# Fitting an antibody to an acidic loop and its neighbouring helices

An aspartate sits in a loop of the target, with arginines from both antibody chains gathered around it. The target is a nucleotidyltransferase substrate binding protein from Pasteurellaceae, possibly one domain of it, and the binder is an antibody Fv. None of these binders has been made or assayed; all structures and binding effects are predictions.

Target sequence: MEQQDIRWKQRFENYQHAVAYLKDDVEKYADTDLDIIKKGIIQSFEIAHELAWKVMQDYLKYQGLLDANGPRNVTRIAFQYELIFEGHHWMEMLNSRNMTVHTYDAQILLKEFEKIVHIYLPLFLALEKRMMELWQKSLD

Starting binder: VH: EVQLVESGGGLVQPGGSLRLSCAASGLTISDYRMRWVRQAPGKGLEWVSLISTEGRTFYADSVKGRFIISRHNSKNILYLQMNSLRAEDTAVYFCARIGSVFGLDVWGQGTAVTVSA VL: DIQLTQSPSFLSASVGDRVTITCRASQGIYKALAWYQQKPGRAPKLLIYAASILESGVPSRFSGSGSGTVFTLTISSLQPEDFATYYCQQSYSRSVTFGQGTKLEIK

Predicted starting complex, target first:
């Protein structure tokens, strides 16, 4: 087993834990009216997204794709390489990731929270499934 | 094993009241969003009520003002108080857990409510 | 309210057949759709959530696809235990709604 193959698999395990935490909080608190809880879930989303694009980067570089650098470019290549689908929603995550750091608008907070709940968490679960399939294939 | 068991169904006259219970084992109901869902004889599924982990309550328009969802956390029981019952409330009532990205992943076997003169 | 319309309402098929059931939403719901199987006298059983994710313990012959307004449930090779009524359910709004059901019968 090559050192680079171990790297994406180790990062993937951290991704799985981050997605599990986000999933649990979203399922528990989707009906919350507390902004502090929404902000916490947005932060958990940011952590999961950071790990998502880094898992994709590690895997793409393991496959020899040396231009897989930076979250936007990694996302574009991951879509082309069929690691992910719905590329426009994955690109939108980059905007959502930075929004709450720069603004304290309750309307924006609610909109971003709803996107995480209805759009982004399912996309993280789809990537998790895809990467598990690739992990299993690597054992063959 | 995770289980939900409903009880308290029966025959009741229009205008009457009935209290359904849902006893949970293998899960703590206050950790989850919980629903009541009903199914009239030979018909499809209809949501009735929801209680959030924070205790916020929500109702279908058809039952709003007549039904009250609640829970007793230390007993691990979910309740549905049904008042001013009507013939159209006749159904099997299920309690269910909201899990798997809002899918209802745990259901009880249901308790039958019949509203007739 | 978000209306879900299933087609067909009734389906007759043989063991081994490939079966597809469609659910159409009255507005966009992204991927907030679940599929359930219900046998007579029993509670519904969750098969698929988030449009395409298989619930744990559900056989791999079940699959779901779609986003937005049109969703499908597919059974790739029908088994005797699959004859049941199938429901879709949207969870995009708190006021969840179910499709009217598709009854799958033995031909």
């Amino acid at each position: 087993m090559e050192q680079q193959d171990i790297r994406w698999k180790q990062r993937f395990e951290n991704y799985q834990h981050a997605v599990a935490y986000l999933k649990d909080d979203v399922e528990k608190y989707a009906d919350t009216d507390l902004d502090i809880i929404k902000k916490g879930i947005i932060q958990s989303f940011e952590i999961a997204h950071e790990l998502a694009w880094k898992v994709m980067q590690d895997y793409l570089k393991y496959q020899g794709l040396l231009d897989a650098n930076g979250p936007r470019n990694v996302t574009r290549i991951a879509f082309q390489y069929e690691l992910i689908f719905e590329g426009h929603h994955w690109m939108e995550m980059l905007n959502s990731r930075n929004m709450t750091v720069h603004t304290y608008d309750a309307q924006i907070l609610l909109k971003e929270f709803e996107k995480i709940v209805h759009i982004y968490l399912p996309l993280f679960l789809a990537l998790e499934k895809r990467m598990m399939e690739l992990w299993q294939k690597s054992l063959d | 094993e995770v289980q939900l068991v409903e009880s308290g169904g029966g025959l009741v006259q229009p205008g009457g009241s009935l209290r359904l219970s849902c006893a949970a084992s293998g899960l703590t109901i206050s950790d989850y969003r919980m629903r009541w869902v009903r199914q009239a004889p030979g018909k499809g599924l209809e949501w009735v009520s929801l209680i959030s982990t924070e205790g916020r309550t929500f109702y279908a328009d058809s039952v709003k003002g007549r039904f009250i969802i609640s829970r007793h956390n230390s007993k691990n029981i979910l309740y549905l108080q049904m008042n001013s019952l009507r013939a159209e409330d006749t159904a099997v009532y299920f309690c269910a857990r909201i899990g798997s990205v809002f899918g209802l992943d745990v259901w009880g076997q249901g308790t039958a409510v019949t509203v007739s003169a | 309210d978000i209306q879900l319309t299933q087609s067909p309402s009734f389906l007759s098929a043989s063991v081994g057949d490939r079966v597809t059931i469609t659910c159409r939403a009255s507005q966009g719901i992204y991927k907030a759709l679940a599929w359930y199987q219900q046998k007579p006298g029993r509670a519904p059983k969750l098969l698929i959530y988030a449009a395409s994710i298989l619930e744990s313990g559900v056989p791999s012959r079940f699959s779901g696809s779609g986003s937005g307004t049109v969703f499908t449930l597919t059974i790739s090779s029908l088994q005797p235990e699959d004859f049941a009524t199938y429901y879709c359910q949207q969870s995009y709004s708190r006021s969840v709604t179910f499709g009217q059901g598709t009854k799958l019968e033995i031909k």

That aspartate is target Asp31. Binder residues are marked heavy or light, and numbering runs sequentially along each chain, following no antibody scheme. Each mutant is built from and compared with the template, the best design so far.

## The acidic loop and CDR-L3

Problem: Heavy Arg56, in CDR-H2, hydrogen-bonds to the backbone of target Asp31 and meets target Asp33 through packing and a salt bridge. Does heavy R56K favour or disfavour binding?

Solution: It is predicted to do neither, and the template stays. Lysine gives up the packing but keeps the hydrogen bond and salt bridge, so either positive side chain seems to serve.

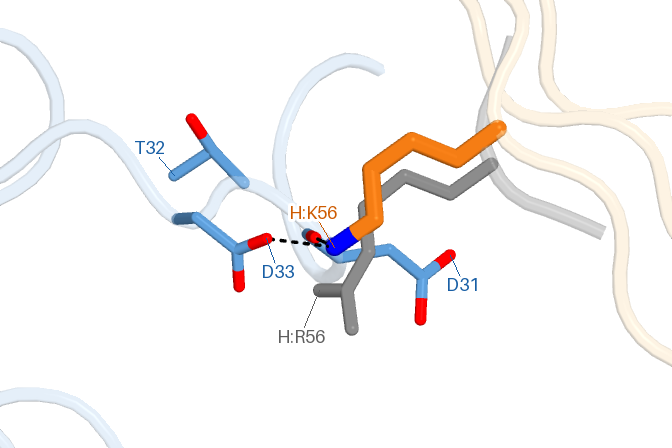
Heavy R56K beside target Asp31, Thr32 and Asp33, with the old side chain gray, the new one orange and the target's residues blue. Only one of the repeated predictions is pictured each time, with dashes for its possible hydrogen bonds; only those that persist from model to model count as bonds in the text.

Problem: Light Arg94, in CDR-L3, forms a salt bridge with target Asp31. Is binding preserved, improved or reduced following light R94S?

Solution: Preserved, by prediction, and the template stands. Serine hardly reaches the aspartate. The lost bridge may be dispensable because heavy Arg33 also pairs with that charge.

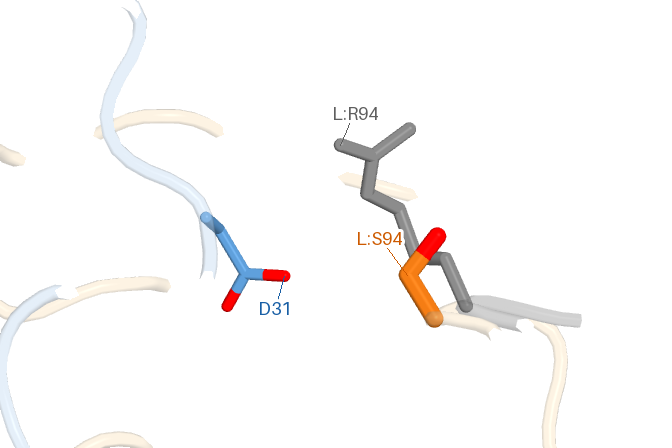
Light R94S beside target Asp31.

Problem: Light Ser91, also in CDR-L3, only grazes target His118. What is the expected outcome of light S91H?

Solution: Probably unchanged binding, so serine stays. Histidine makes the same marginal contact. Elsewhere, light Ser67 gains a hydrogen bond to target Glu86 while light Ala50 loses its packing against target Pro122, and such shifts may cancel.

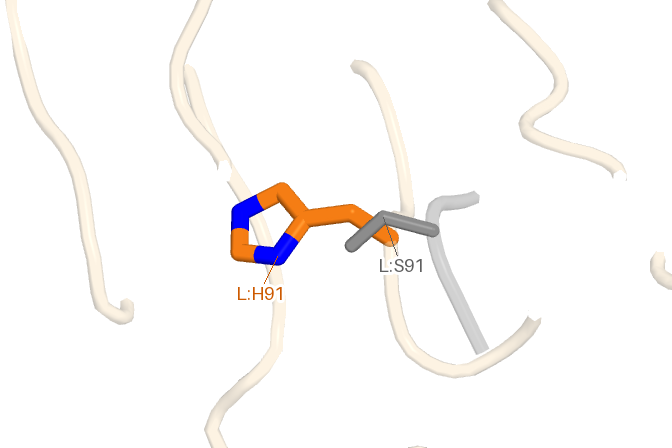
A close-up of light S91H.

Problem: Heavy Arg33, in CDR-H1, hydrogen-bonds to the backbone of target Glu27 and lies against target Asp31, forming a salt bridge. Would you rate heavy R33E as positive, negative or null for affinity?

Solution: Strongly negative, the prediction says, and arginine stays. The mutant cannot be placed reliably on the target, so its contacts are unknown. Glutamate presumably repels the aspartate, and its carboxylate cannot donate the hydrogen bond.

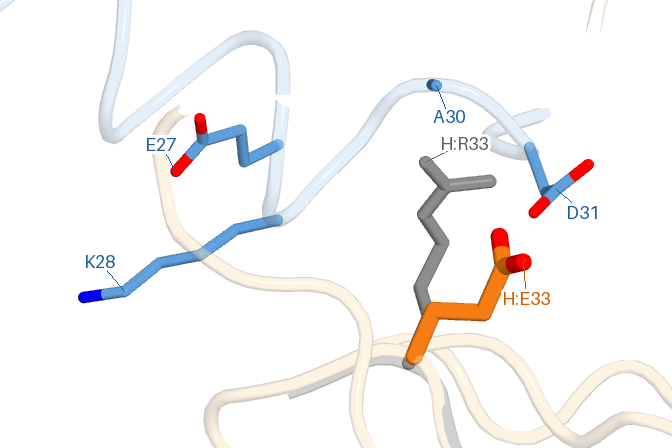
Heavy R33E laid onto the template's pose, with target Glu27, Lys28, Ala30 and Asp31.

## The light-chain contacts and CDR-H2

Problem: Light Lys31, in CDR-L1, forms a salt bridge with target Glu86. True or false: would light K31Y cost the binder some of its binding?

Solution: False; it is predicted to gain binding, and this mutant becomes the template. Tyrosine hydrogen-bonds to target Glu86 and packs against it and against target Pro122 and Leu123. Heavy Val101 also comes to rest on target Lys23. The hydroxyl likely keeps the glutamate partnered while the ring covers a nonpolar patch of helix.

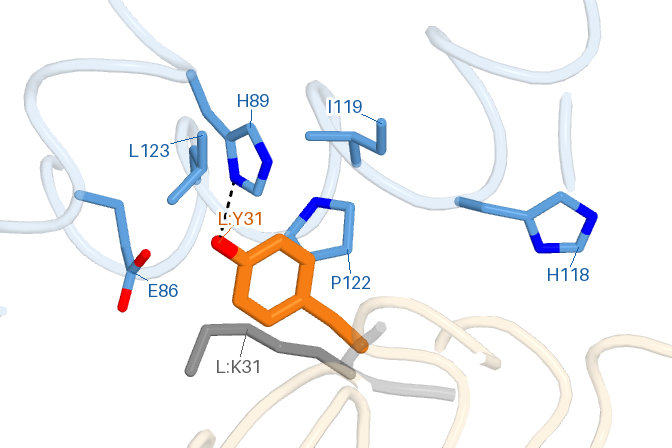
Light K31Y among target Glu86, Ile119, Pro122 and Leu123.

Problem: Heavy Ser52, in CDR-H2, just brushes target Asp31. Should heavy S52K be considered a gain-of-binding mutation?

Solution: No, predicted binding falls sharply, and the mutation is dropped. Lysine lies against target Asp31 and hydrogen-bonds to its backbone. However, heavy Thr53 loses its packing against target Lys28, and heavy Glu54 loses its hydrogen bond and packing with target Thr32. The longer side chain probably makes its contacts by displacing its neighbours.

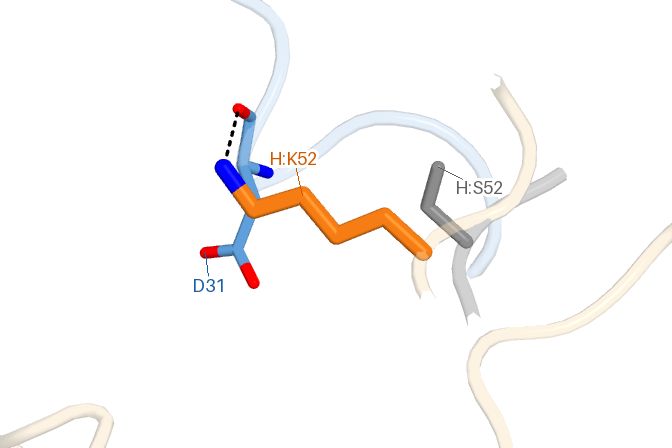
Heavy S52K beside target Asp31.

Problem: Heavy Ser52 therefore still sits at the fringe of target Asp31. Does heavy S52H favour or disfavour binding?

Solution: It disfavours binding in the model, and serine remains. The ring packs against target Tyr29 and Asp31, but heavy Phe58 loses its contact with that aspartate. Both larger residues add contacts and fare worse, which suggests that room is limited here.

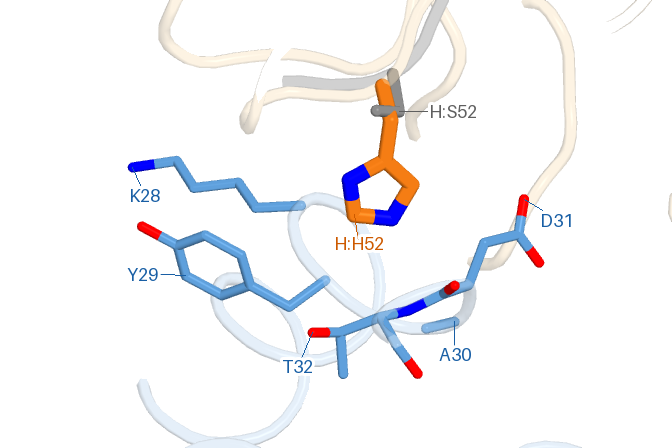
Heavy S52H with the target stretch from Lys28 to Thr32.

Problem: Light Tyr49, a framework residue, makes glancing contact with target Lys23. Is binding preserved, improved or reduced following light Y49K?

Solution: Reduced, as computed, so tyrosine stays. The new lysine finds no lasting partner. Heavy Ser100 gains packing against target Lys23, but heavy Val101 loses both that contact and its backbone hydrogen bond to target Glu27. A positive charge near the target's lysine, or the missing ring, may unsettle CDR-H3.

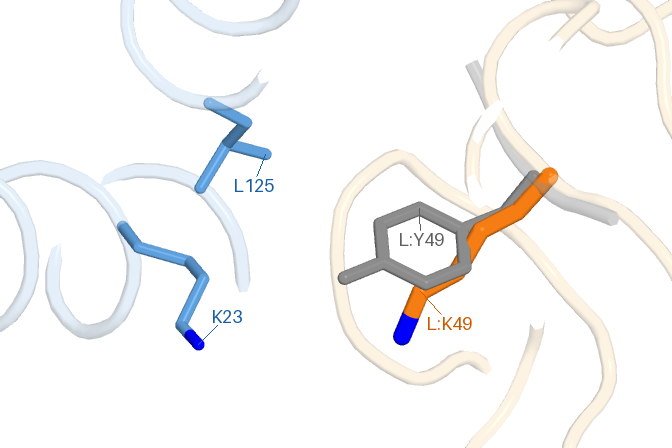
Light Y49K with target Lys23 and Leu125.

Problem: Heavy Glu54, in CDR-H2, packs against and hydrogen-bonds to target Thr32, close to the like charge of target Asp33. What is the expected outcome of heavy E54V?

Solution: Probably diminished binding, and the template keeps glutamate. Valine makes no consistent contact with the target. Reaching the threonine is apparently worth more than relieving the repulsion.

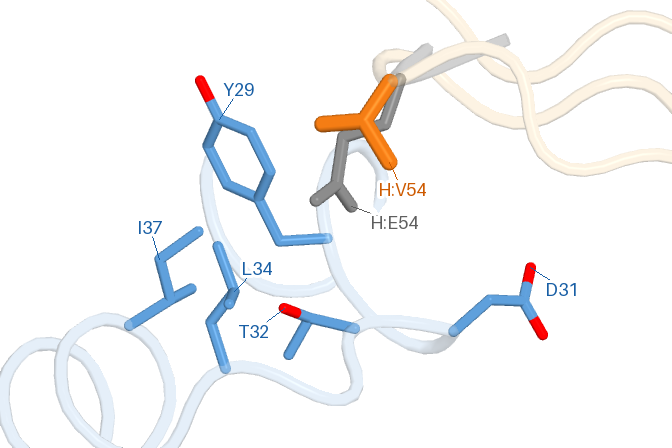
Heavy E54V near target Tyr29, Asp31, Thr32 and Leu34.

Problem: Light Arg94 still forms its salt bridge with target Asp31. Is light R94H positive, negative or null for predicted affinity?

Solution: Null, most likely, and the template is unchanged. Histidine only skims the aspartate, as serine does. Together these mutants suggest that this salt bridge contributes little.

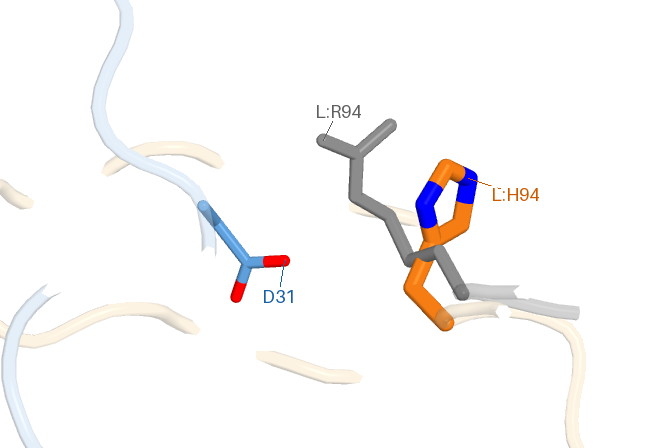
Light R94H beside target Asp31.

## CDR-H3 and the surrounding loops

Problem: In the template, heavy Ser100 of CDR-H3 lightly touches target Lys23 and Glu27. True or false: would heavy S100G cost some binding?

Solution: False; modelled binding improves, and this mutant becomes the template. Glycine makes a backbone hydrogen bond to target Glu27, restoring one that serine has in the starting binder. Heavy Arg33 gains packing against target Lys28, while heavy Val101 slips off target Lys23. Glycine's flexibility may let the backbone settle more comfortably against the helix.

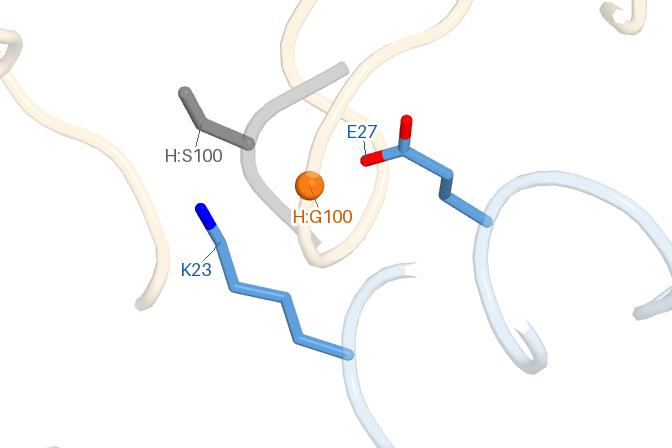
Heavy S100G with target Lys23 and Glu27.

Problem: Heavy Phe58, in CDR-H2, rests against target Asp31. Should heavy F58L count as a gain-of-binding mutation?

Solution: No, the predicted effect is neutral, and phenylalanine stays. Leucine has no stable hold on the target, but light Arg94 now packs against target Asp31, and heavy Arg56 recovers a salt bridge to target Asp33 that this template lacks. These neighbours may compensate.

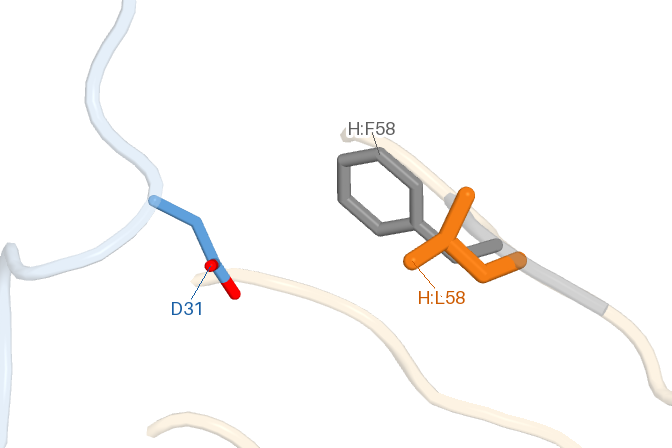
Heavy F58L beside target Asp31.

Problem: The binder's own heavy Asp31, in CDR-H1, scarcely reaches target Lys28. Does heavy D31S favour or disfavour binding?

Solution: Neither, by prediction, so the template stands. Serine is just as peripheral. The original opposite charges are probably too loosely associated to matter.

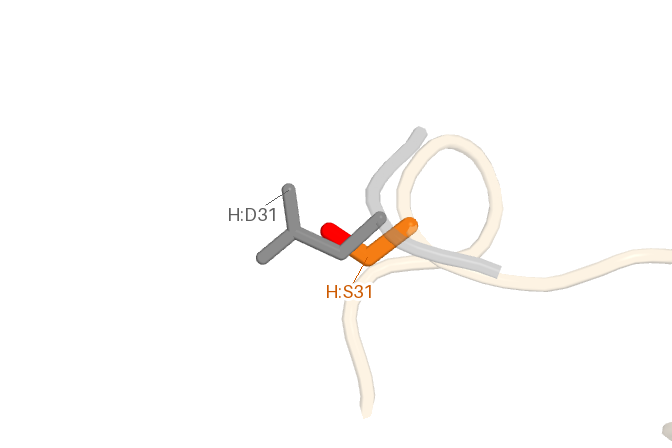
A close-up of heavy D31S.

Problem: Light Tyr30, in CDR-L1, lies against target Ile119. Is binding preserved, improved or reduced following light Y30R?

Solution: Preserved in the model, and the mutation is not carried forward. Arginine packs against target His118 as well as Ile119. Its long side chain plausibly stands in for the ring, with no clear benefit from the added contact.

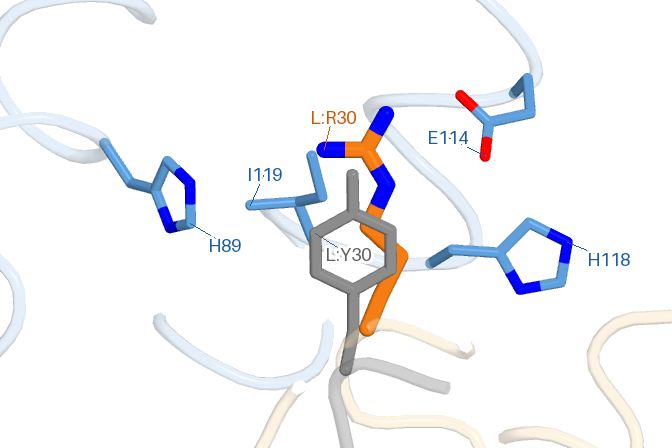
Light Y30R among target His89, Glu114, His118 and Ile119.

Problem: Heavy Tyr32, in CDR-H1, has no persistent contact with the target. What is the expected outcome of heavy Y32K?

Solution: Probably unchanged binding, so tyrosine remains. Lysine forms a salt bridge with target Asp24, and heavy Arg56 again pairs with target Asp33. Surface charges must shed water to pair up, a cost that may offset their attraction here.

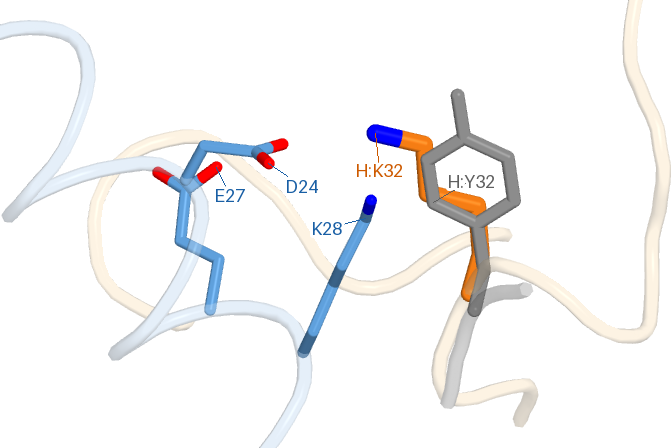
Heavy Y32K with target Asp24, Glu27 and Lys28.

Problem: Heavy Phe102, in CDR-H3, packs against target Val26, Ala30 and Val117. Would you rate heavy F102L as positive, negative or null for predicted affinity?

Solution: Positive, most likely, and this mutant becomes the template. Leucine retains only the contact with target Val117. Meanwhile heavy Arg33 gains packing against target Ala30, heavy Val101 returns to target Lys23, and heavy Arg56 regains its bridge to target Asp33. A smaller hydrophobic residue may let the surrounding loops seat better.

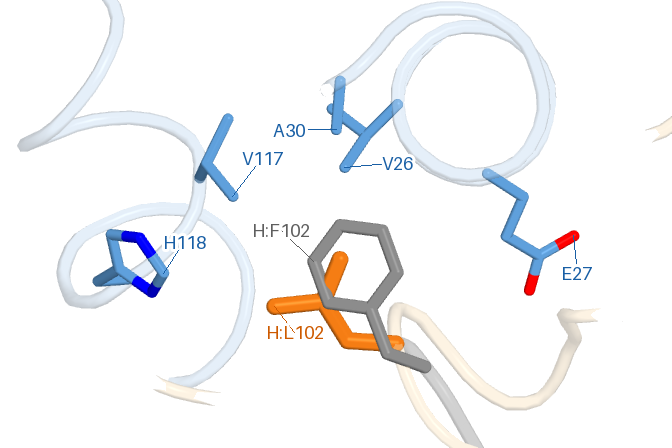
Heavy F102L among target Val26, Ala30, Val117 and His118.

Problem: In this template, heavy Arg56 hydrogen-bonds to the backbone of target Asp31 and both packs and pairs with target Asp33. True or false: would heavy R56K now cost some binding?

Solution: False; predicted binding is retained, and the template stays. Lysine loses the hydrogen bond but keeps the packing and salt bridge. The bridge survives this mutation in both backgrounds, which may explain the tolerance.

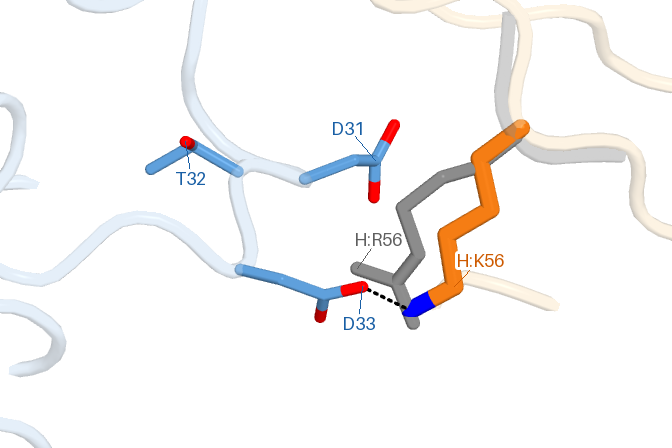
Heavy R56K with target Asp31, Thr32 and Asp33.

## The whole interface

The best design carries light K31Y, heavy S100G and heavy F102L. It is predicted to bind far better than the starting binder, and its interface is modelled with confidence.

Final binder: VH: EVQLVESGGGLVQPGGSLRLSCAASGLTISDYRMRWVRQAPGKGLEWVSLISTEGRTFYADSVKGRFIISRHNSKNILYLQMNSLRAEDTAVYFCARIGGVLGLDVWGQGTAVTVSA VL: DIQLTQSPSFLSASVGDRVTITCRASQGIYYALAWYQQKPGRAPKLLIYAASILESGVPSRFSGSGSGTVFTLTISSLQPEDFATYYCQQSYSRSVTFGQGTKLEIK

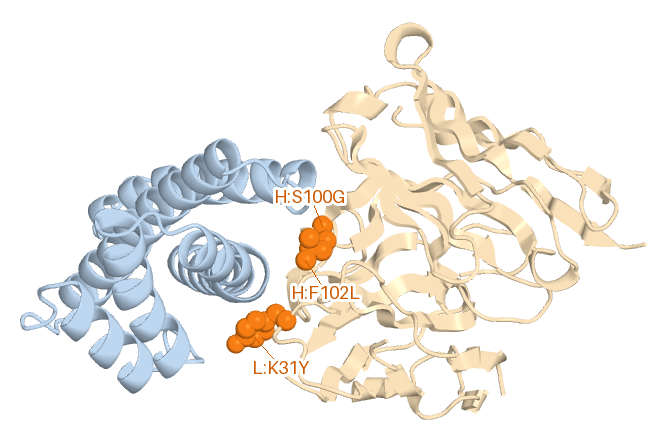
The final complex, with the target pale blue, the binder pale orange and the side chains that differ from the start as orange spheres.

At the acidic loop, the predictions favour arginine at heavy 33 to meet target Asp31, a small residue such as serine at heavy 52, and a hydrogen-bonding side chain at heavy 54 that reaches target Thr32. Heavy 56 accepts arginine or lysine.

Along the helices, they favour tyrosine at light 31, pairing with target Glu86 while covering target Pro122 and Leu123, and the existing tyrosine at light 49. In CDR-H3 they prefer glycine at heavy 100 and a moderately sized hydrophobic residue, leucine, at heavy 102. Light 30, 91 and 94 and heavy 31, 32 and 58 tolerate the mutations tried, with no clear gain.

The changes to avoid, on these predictions, are a negative charge at heavy 33, bulk at heavy 52, a short nonpolar residue at heavy 54 and lysine at light 49.